The target is phosphoribosylglycinamide formyltransferase from Myxococcota.

Target sequence: MSDDLLGRVRAIIEALPETSEKLSHGSPTWWGGKRTFATFHSGSYDEGRPGVWIKLPEGAQEDLIATDPDRFYRPKYLGHKGWVGVRLVPRANWAEVESLLVEGYTTVAPKRALDQLK

Starting antibody Fv, numbered sequentially along each chain: VH: QVQLVESGGGVVRPGRSLRLSCAASGFTSDINQDNWVRQAPGKGLEWVAYIQSYNGKKYYRDSVKGRFTISRDDSKNTLYLQMNSLRTEDTAVYYCARDYLEYSSETGEPDPAYVWGLGTTVTVSS VL: DIVMTQSPLSLSVTPGEPASISCRSSQSLDDDGFMVLLDWYLQKPGHSPQLLIYLVSIRHSGVPDRFSGSGSGTEYTLKISRVEAEDVGVYYCMQDLPYFSTFGQGTKLEIK

Computed backbone of the complex, before any changes:
Amino acid sequence: MSDDLLGRVRAIIEALPETSEKLSHGSPTWWGGKRTFATFHSGSYDEGRPGVWIKLPEGAQEDLIATDPDRFYRPKYLGHKGWVGVRLVPRANWAEVESLLVEGYTTVAPKRALDQLK
Amino acid sequence: QVQLVESGGGVVRPGRSLRLSCAASGFTSDINQDNWVRQAPGKGLEWVAYIQSYNGKKYYRDSVKGRFTISRDDSKNTLYLQMNSLRTEDTAVYYCARDYLEYSSETGEPDPAYVWGLGTTVTVSS
Amino acid sequence: DIVMTQSPLSLSVTPGEPASISCRSSQSLDDDGFMVLLDWYLQKPGHSPQLLIYLVSIRHSGVPDRFSGSGSGTEYTLKISRVEAEDVGVYYCMQDLPYFSTFGQGTKLEIK
Repeated sequence: MSDDLLGRVRAIIEALPETSEKLSHGSPTWWGGKRTFATFHSGSYDEGRPGVWIKLPEGAQEDLIATDPDRFYRPKYLGHKGWVGVRLVPRANWAEVESLLVEGYTTVAPKRALDQLK
Repeated sequence: QVQLVESGGGVVRPGRSLRLSCAASGFTSDINQDNWVRQAPGKGLEWVAYIQSYNGKKYYRDSVKGRFTISRDDSKNTLYLQMNSLRTEDTAVYYCARDYLEYSSETGEPDPAYVWGLGTTVTVSS
Repeated sequence: DIVMTQSPLSLSVTPGEPASISCRSSQSLDDDGFMVLLDWYLQKPGHSPQLLIYLVSIRHSGVPDRFSGSGSGTEYTLKISRVEAEDVGVYYCMQDLPYFSTFGQGTKLEIK
């Protein structure tokens, strides 16, 4: 049985302050405050492979893809903006996924929300 | 063959209530977001409320908050808008609309969709 | 609270000529690498709205390539390179926000 990949991503993000989730163009999308940082795709944009797209600091997309192109890719529509696609199959590294989601969140979240992460 | 069909519109006096329904059929995705959007005579589109299928969270525009309630009955594939304390400015065509993801049958590529019903008319007049 | 302001509110175009519709947001929608959730809809006479462009510039399936979207910051534009009779109707921009969505006032396009 496949894991509830969306539910696991949601659980990670819901632990972060001042996040919200809304469906946008058919895909669950998350904001940290007023800015988007993640969107989940059940396989529609990567040959049936579920993934999460994450906004990361400049240069991180290229570094991750160079290190492991089997797990990281340039996502459609947002890849030119430095977002990275993270494949969640065949087996996700959930510690790594959590770290990347938190990093993406910190690029967008308001200061008062970041202060709560101590 | 996806379809949304609104019903429940009518003519009512100010202060009265109406319940709008939106029957959904042909959808295969369980992940969607349903919206009510209205259009007053001769005016533009105005978002009213939405509800998320997968967590039941609801949001309303300020002018209807406390008077309108959006809900779903998943066993009937039906979206509702309960409209209480109606005002003349609520007069509009009310559309239901569903945000979801579909796929091109030709290419298999994702094709984000925002499907609208044909609308149901609500008239609030003295 | 973001207000979307369209201009012009009405235009009359000779078939075959280009058309351009602007949508201005009251606050920057942020183009510094963030996802900009701005869409364009067409409501043809007697019909419900239909999606044309999403995420600023991406055409929905089946939308002719004479339609294009662009913009950043507070200014967004829908262009029709050669207007055809079937393009008549009211064009709306929409911004999708964390808790709600807002539409521009609409731009009515007519054939001269």

Every structure and outcome here is a computational prediction about the binding interface, and none has been measured.

Tyrosine in place of H:Asn32: no predicted change in binding. (H: and L: mark the antibody's heavy and light chains, and unprefixed residues belong to the target.) This CDR-H1 position only grazes Leu23, and the larger ring does no more than the asparagine. The starting design remains the incumbent, the best so far and the parent of the next mutant.

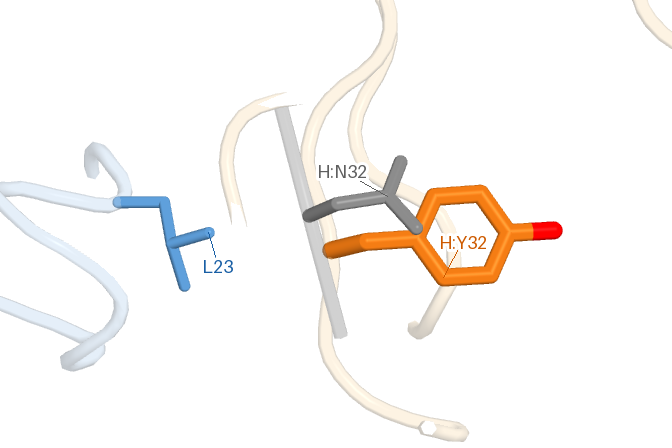
Tyrosine in place of H:Asn32 near Leu23, with the old side chain gray, the new one orange and the target blue. Dashes in these pictures mark polar contacts in a single prediction; the text follows the consensus of the predictions, so the two can differ.

Arginine in place of L:Ile58, together with glycine in place of L:Leu97, appears beneficial to predicted binding. In CDR-L2, the arginine rests against Tyr77 just as the isoleucine does. In CDR-L3, the leucine's backbone hydrogen bond to Lys22 gives way to light contact between the glycine and Lys22 and Trp31. These contacts don't explain the gain, and neither mutation can take the credit alone. Both carry forward.

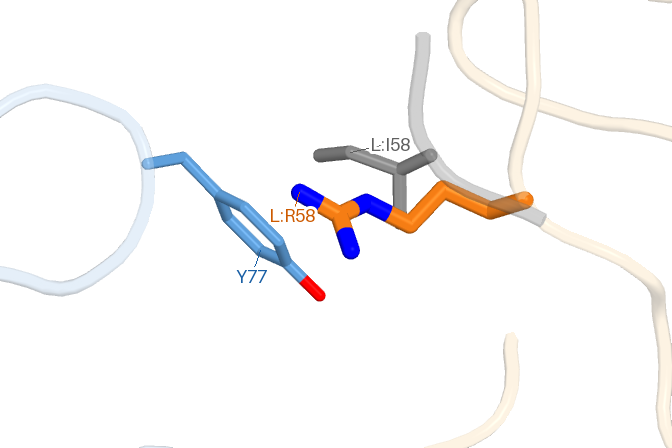
Arginine in place of L:Ile58, beside Tyr77.

Introduced into the incumbent, threonine in place of L:Leu37 produces a predicted loss in binding. Both side chains sit against His25, but threonine is shorter and more polar, so it may cover the ring less well. Its CDR-L1 neighbors also shift: L:Asp30 and L:Asp31 gain salt bridges, while L:Asp32 lets go of Arg35 and Thr36. The leucine stays.

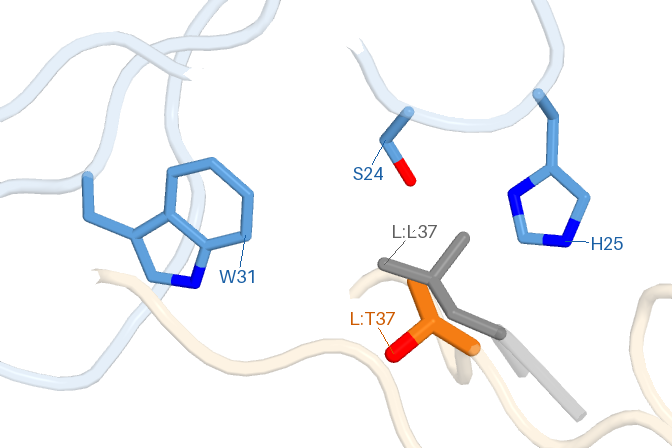
Threonine in place of L:Leu37, with Ser24, His25 and Trp31.

When you put phenylalanine in place of L:Leu37, predicted affinity falls sharply. The ring reaches beyond His25 to Ser24, Trp31 and Thr36, and L:Asp32 again loses its hold on Arg35 and Thr36. The added contact may really be crowding. Taken with the threonine mutant, this suggests a site sized for a medium aliphatic side chain, and the incumbent keeps its leucine.

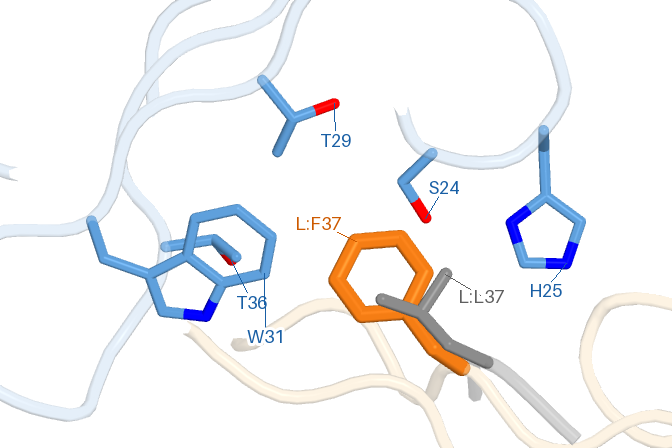
Phenylalanine in place of L:Leu37, among Ser24, His25, Trp31 and Thr36.

With tyrosine in place of L:Gly33, the interface is expected to weaken. This CDR-L1 residue keeps its backbone hydrogen bond to Trp83, adds one to Lys55, and lays its ring against Lys55, Glu58 and Lys81. Next door, however, L:Asp32 loses contact with Arg35 and the backbone of Thr36. Making room for a rigid ring may cost the loop more than it earns, and the mutation is dropped.

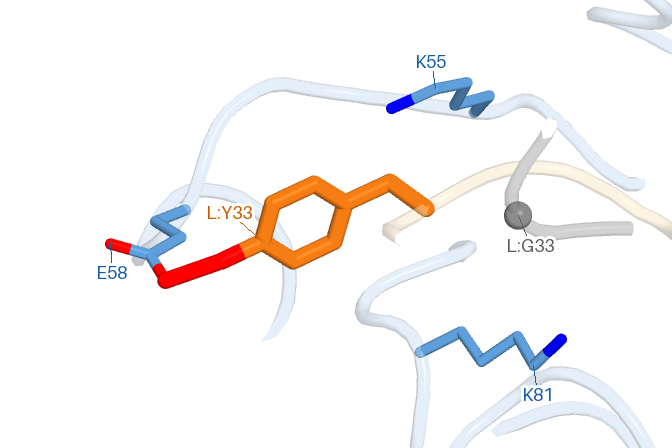
Tyrosine in place of L:Gly33, with Lys55, Glu58 and Lys81.

Glycine in place of L:Phe34, with isoleucine back in place of L:Arg58: a better predicted binder. The CDR-L1 phenylalanine touches Thr29, Thr36, Thr39, Leu78 and Trp83, whereas glycine keeps only the backbone hydrogen bond to Lys81. Its neighbor L:Met35 now settles against Thr36 and hydrogen-bonds to it through the backbone. Position L:58 meets Tyr77 either way.

Removing the ring plausibly lets the loop seat better, though the paired mutations leave that unproven. This mutant becomes the incumbent.

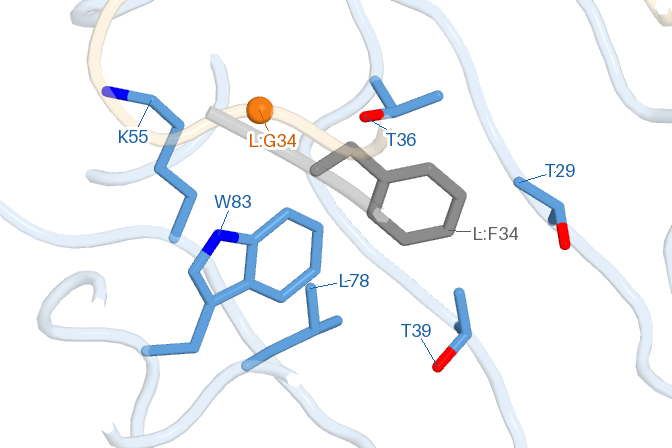
Glycine in place of L:Phe34, with Thr29, Thr36, Thr39, Leu78 and Trp83.

Glutamine in place of L:Gly97 appears detrimental to modelled binding. In the current incumbent the glycine's backbone hydrogen-bonds to Lys22, and glutamine keeps that bond without adding a contact of its own. Elsewhere, H:Tyr54 slips off Leu6 and Leu23, and L:Leu37 off His25. A side chain here may disturb how the antibody sits, so the glycine is retained.

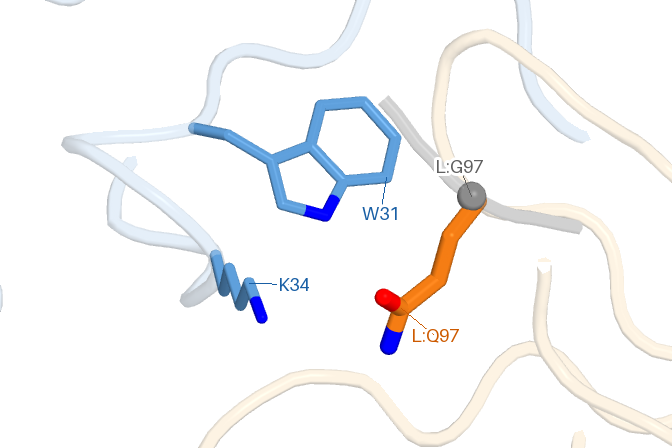
Glutamine in place of L:Gly97, near Trp31 and Lys34.

Introduced together, serine in place of H:Asn32 and asparagine in place of H:Asp99 produce no net change in predicted binding. The serine, like the residue it replaces, only brushes Leu23. In CDR-H3, the aspartate leans on Leu23 and hydrogen-bonds to the backbone of His25 and Gly26, while asparagine bonds to the backbone of Leu23 and Gly26. A neutral amide seems able to serve here, perhaps because the partners are uncharged. Neither mutation is kept.

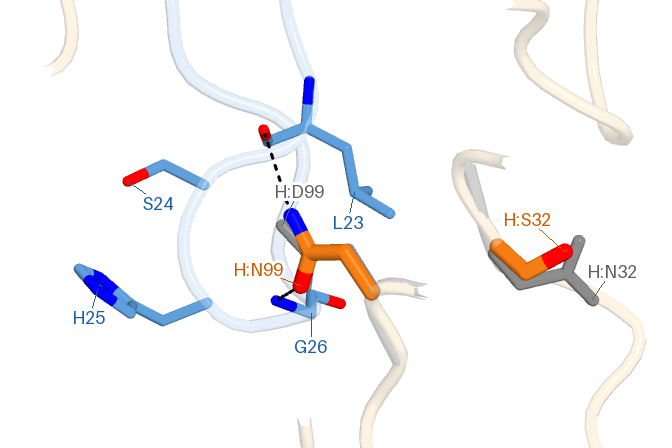
Asparagine in place of H:Asp99 and serine in place of H:Asn32, with Leu23 through Gly26.

When you put glutamate in place of H:Asp111, computed affinity rises. The CDR-H3 aspartate has no consistent contact with the target, while glutamate, one methylene longer, just reaches Tyr45 and Tyr77. That reach may help, but the contacts hardly account for the result, especially as H:Tyr54 loses its hydrogen bond to Glu21 and H:Leu101 leaves Gly26. The glutamate joins the incumbent.

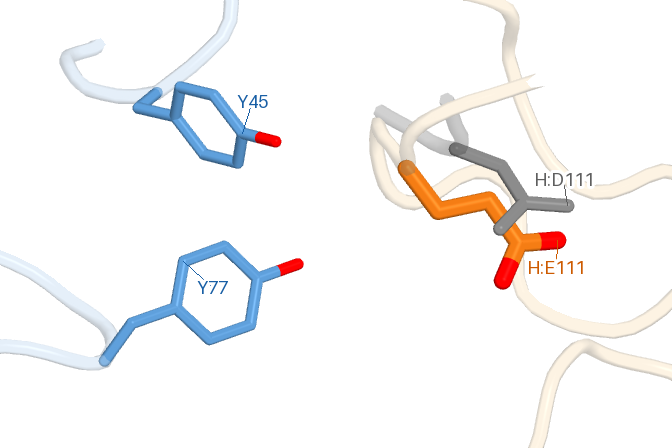
Glutamate in place of H:Asp111, near Tyr45 and Tyr77.

With tyrosine in place of H:Asn55, the modelled interface becomes neither stronger nor weaker. The CDR-H2 asparagine skims Arg10 and Glu21, whereas tyrosine lies against the helix residues Leu6 and Arg10 and hydrogen-bonds to the backbone of Leu6. Extra contact with this helix apparently counts for little, and the incumbent stands.

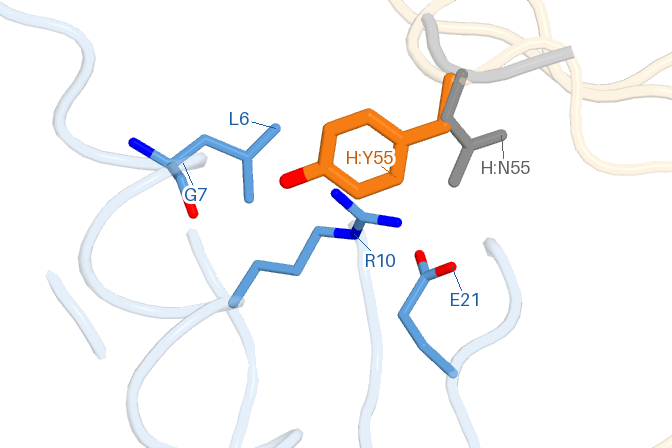
Tyrosine in place of H:Asn55, with Leu6, Gly7, Arg10 and Glu21.

Methionine in place of L:Gly33: no change in expected binding. The backbone bond to Trp83 survives, and the new side chain rests on Lys81. Since tyrosine is unfavorable at this same spot, methionine's flexibility may be what lets it fit. The glycine stays.

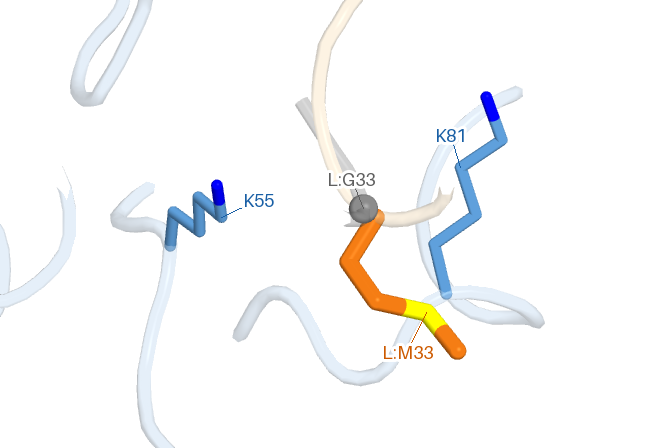
Methionine in place of L:Gly33, beside Lys55 and Lys81.

Glutamate in place of L:Asp96 appears inconsequential for predicted binding. Either acid at this CDR-L3 position forms a salt bridge with Lys22 and a hydrogen bond to Ser24, and the longer one also presses against both. The carboxylate seems to matter more than the length of its tether. The aspartate remains.

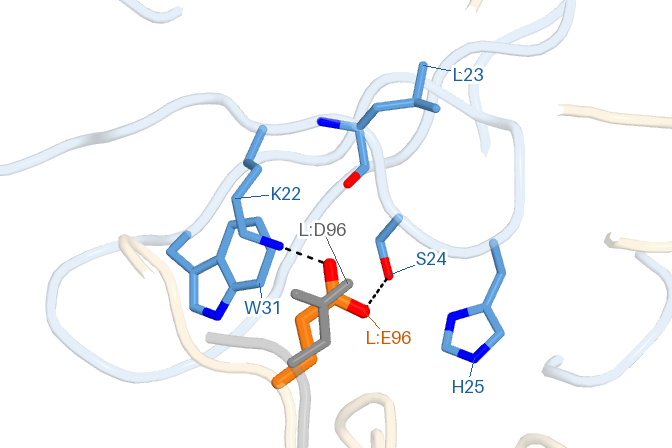
Glutamate in place of L:Asp96, with Lys22 through His25 and Trp31.

Introduced into the incumbent, lysine in place of H:Tyr100 produces no net change in computed binding. The CDR-H3 tyrosine scarcely meets Gly26, and lysine makes only glancing contact with Leu23 and Gly26. So little engagement probably explains why a charge can replace a ring. The mutation is not carried forward.

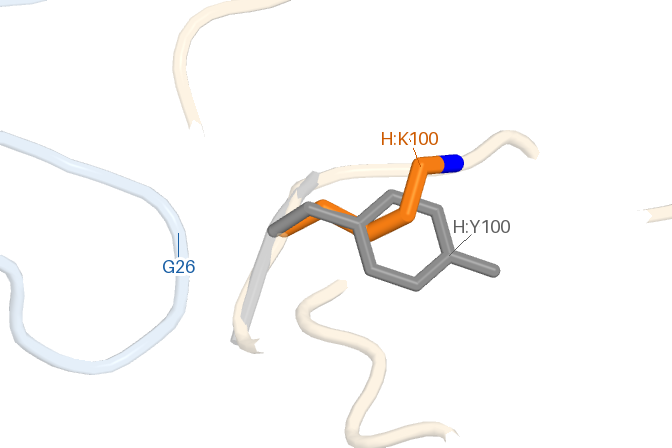
Lysine in place of H:Tyr100, near Gly26.

When you put glutamate in place of L:Asp32 and phenylalanine in place of L:Tyr54, predicted affinity holds. In CDR-L1, a faint contact with Lys55 becomes a hydrogen bond from the glutamate's backbone. At the framework position, phenylalanine gives up the hydrogen bond to Tyr77 but still lies against His25 and Tyr77. The ring may be the useful part, or the two mutations may offset each other. The incumbent is unchanged.

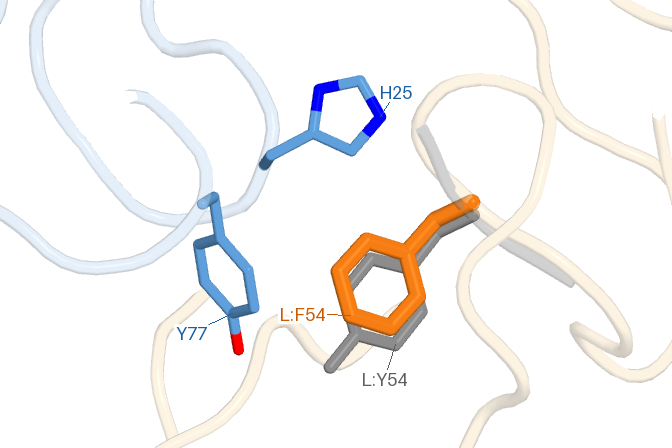
Phenylalanine in place of L:Tyr54, with His25 and Tyr77.

The best design overall carries glycine in place of L:Leu97, glycine in place of L:Phe34 and glutamate in place of H:Asp111. It is predicted to bind far better than the start, and its interface is modelled with confidence.

Its sequence: VH: QVQLVESGGGVVRPGRSLRLSCAASGFTSDINQDNWVRQAPGKGLEWVAYIQSYNGKKYYRDSVKGRFTISRDDSKNTLYLQMNSLRTEDTAVYYCARDYLEYSSETGEPEPAYVWGLGTTVTVSS VL: DIVMTQSPLSLSVTPGEPASISCRSSQSLDDDGGMVLLDWYLQKPGHSPQLLIYLVSIRHSGVPDRFSGSGSGTEYTLKISRVEAEDVGVYYCMQDGPYFSTFGQGTKLEIK

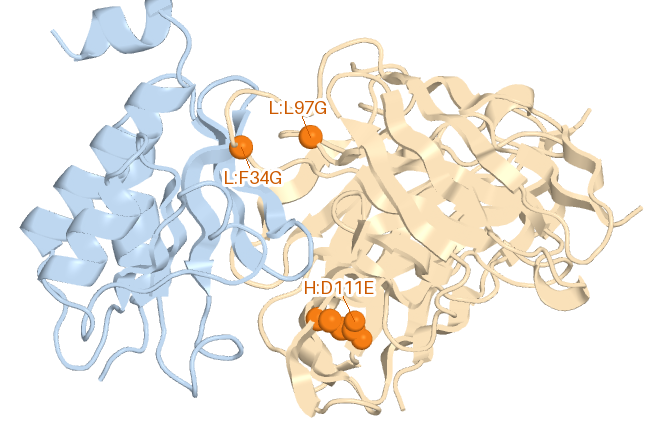
The whole final complex, with the target pale blue, the antibody pale orange and the side chains that differ from the start as orange spheres.

The predictions favor a binder that grips the target from Lys22 to Gly26 with polar groups: an acid at L:96 for Lys22 and Ser24, L:Asp39 for His25, and hydrogen-bonding side chains at H:33 and H:99 for the target's backbone. Around these they favor nonpolar and aromatic surfaces, with leucine at L:37 against His25 and Trp31, L:Met35 against Leu78 and Trp83, a ring at L:54 against His25 and Tyr77, and H:Tyr54 over Leu23 and Pro28. Glutamate is preferred to aspartate at H:111, and the best design has glycine at L:34 and L:97, though each arrives alongside another mutation.

They disfavor threonine or phenylalanine at L:37, tyrosine at L:33 and glutamine at L:97, and are indifferent to the changes tried at H:32, H:55 and H:100. Be especially wary of aromatic bulk in CDR-L1, where a ring can touch more of the target and still lower predicted affinity.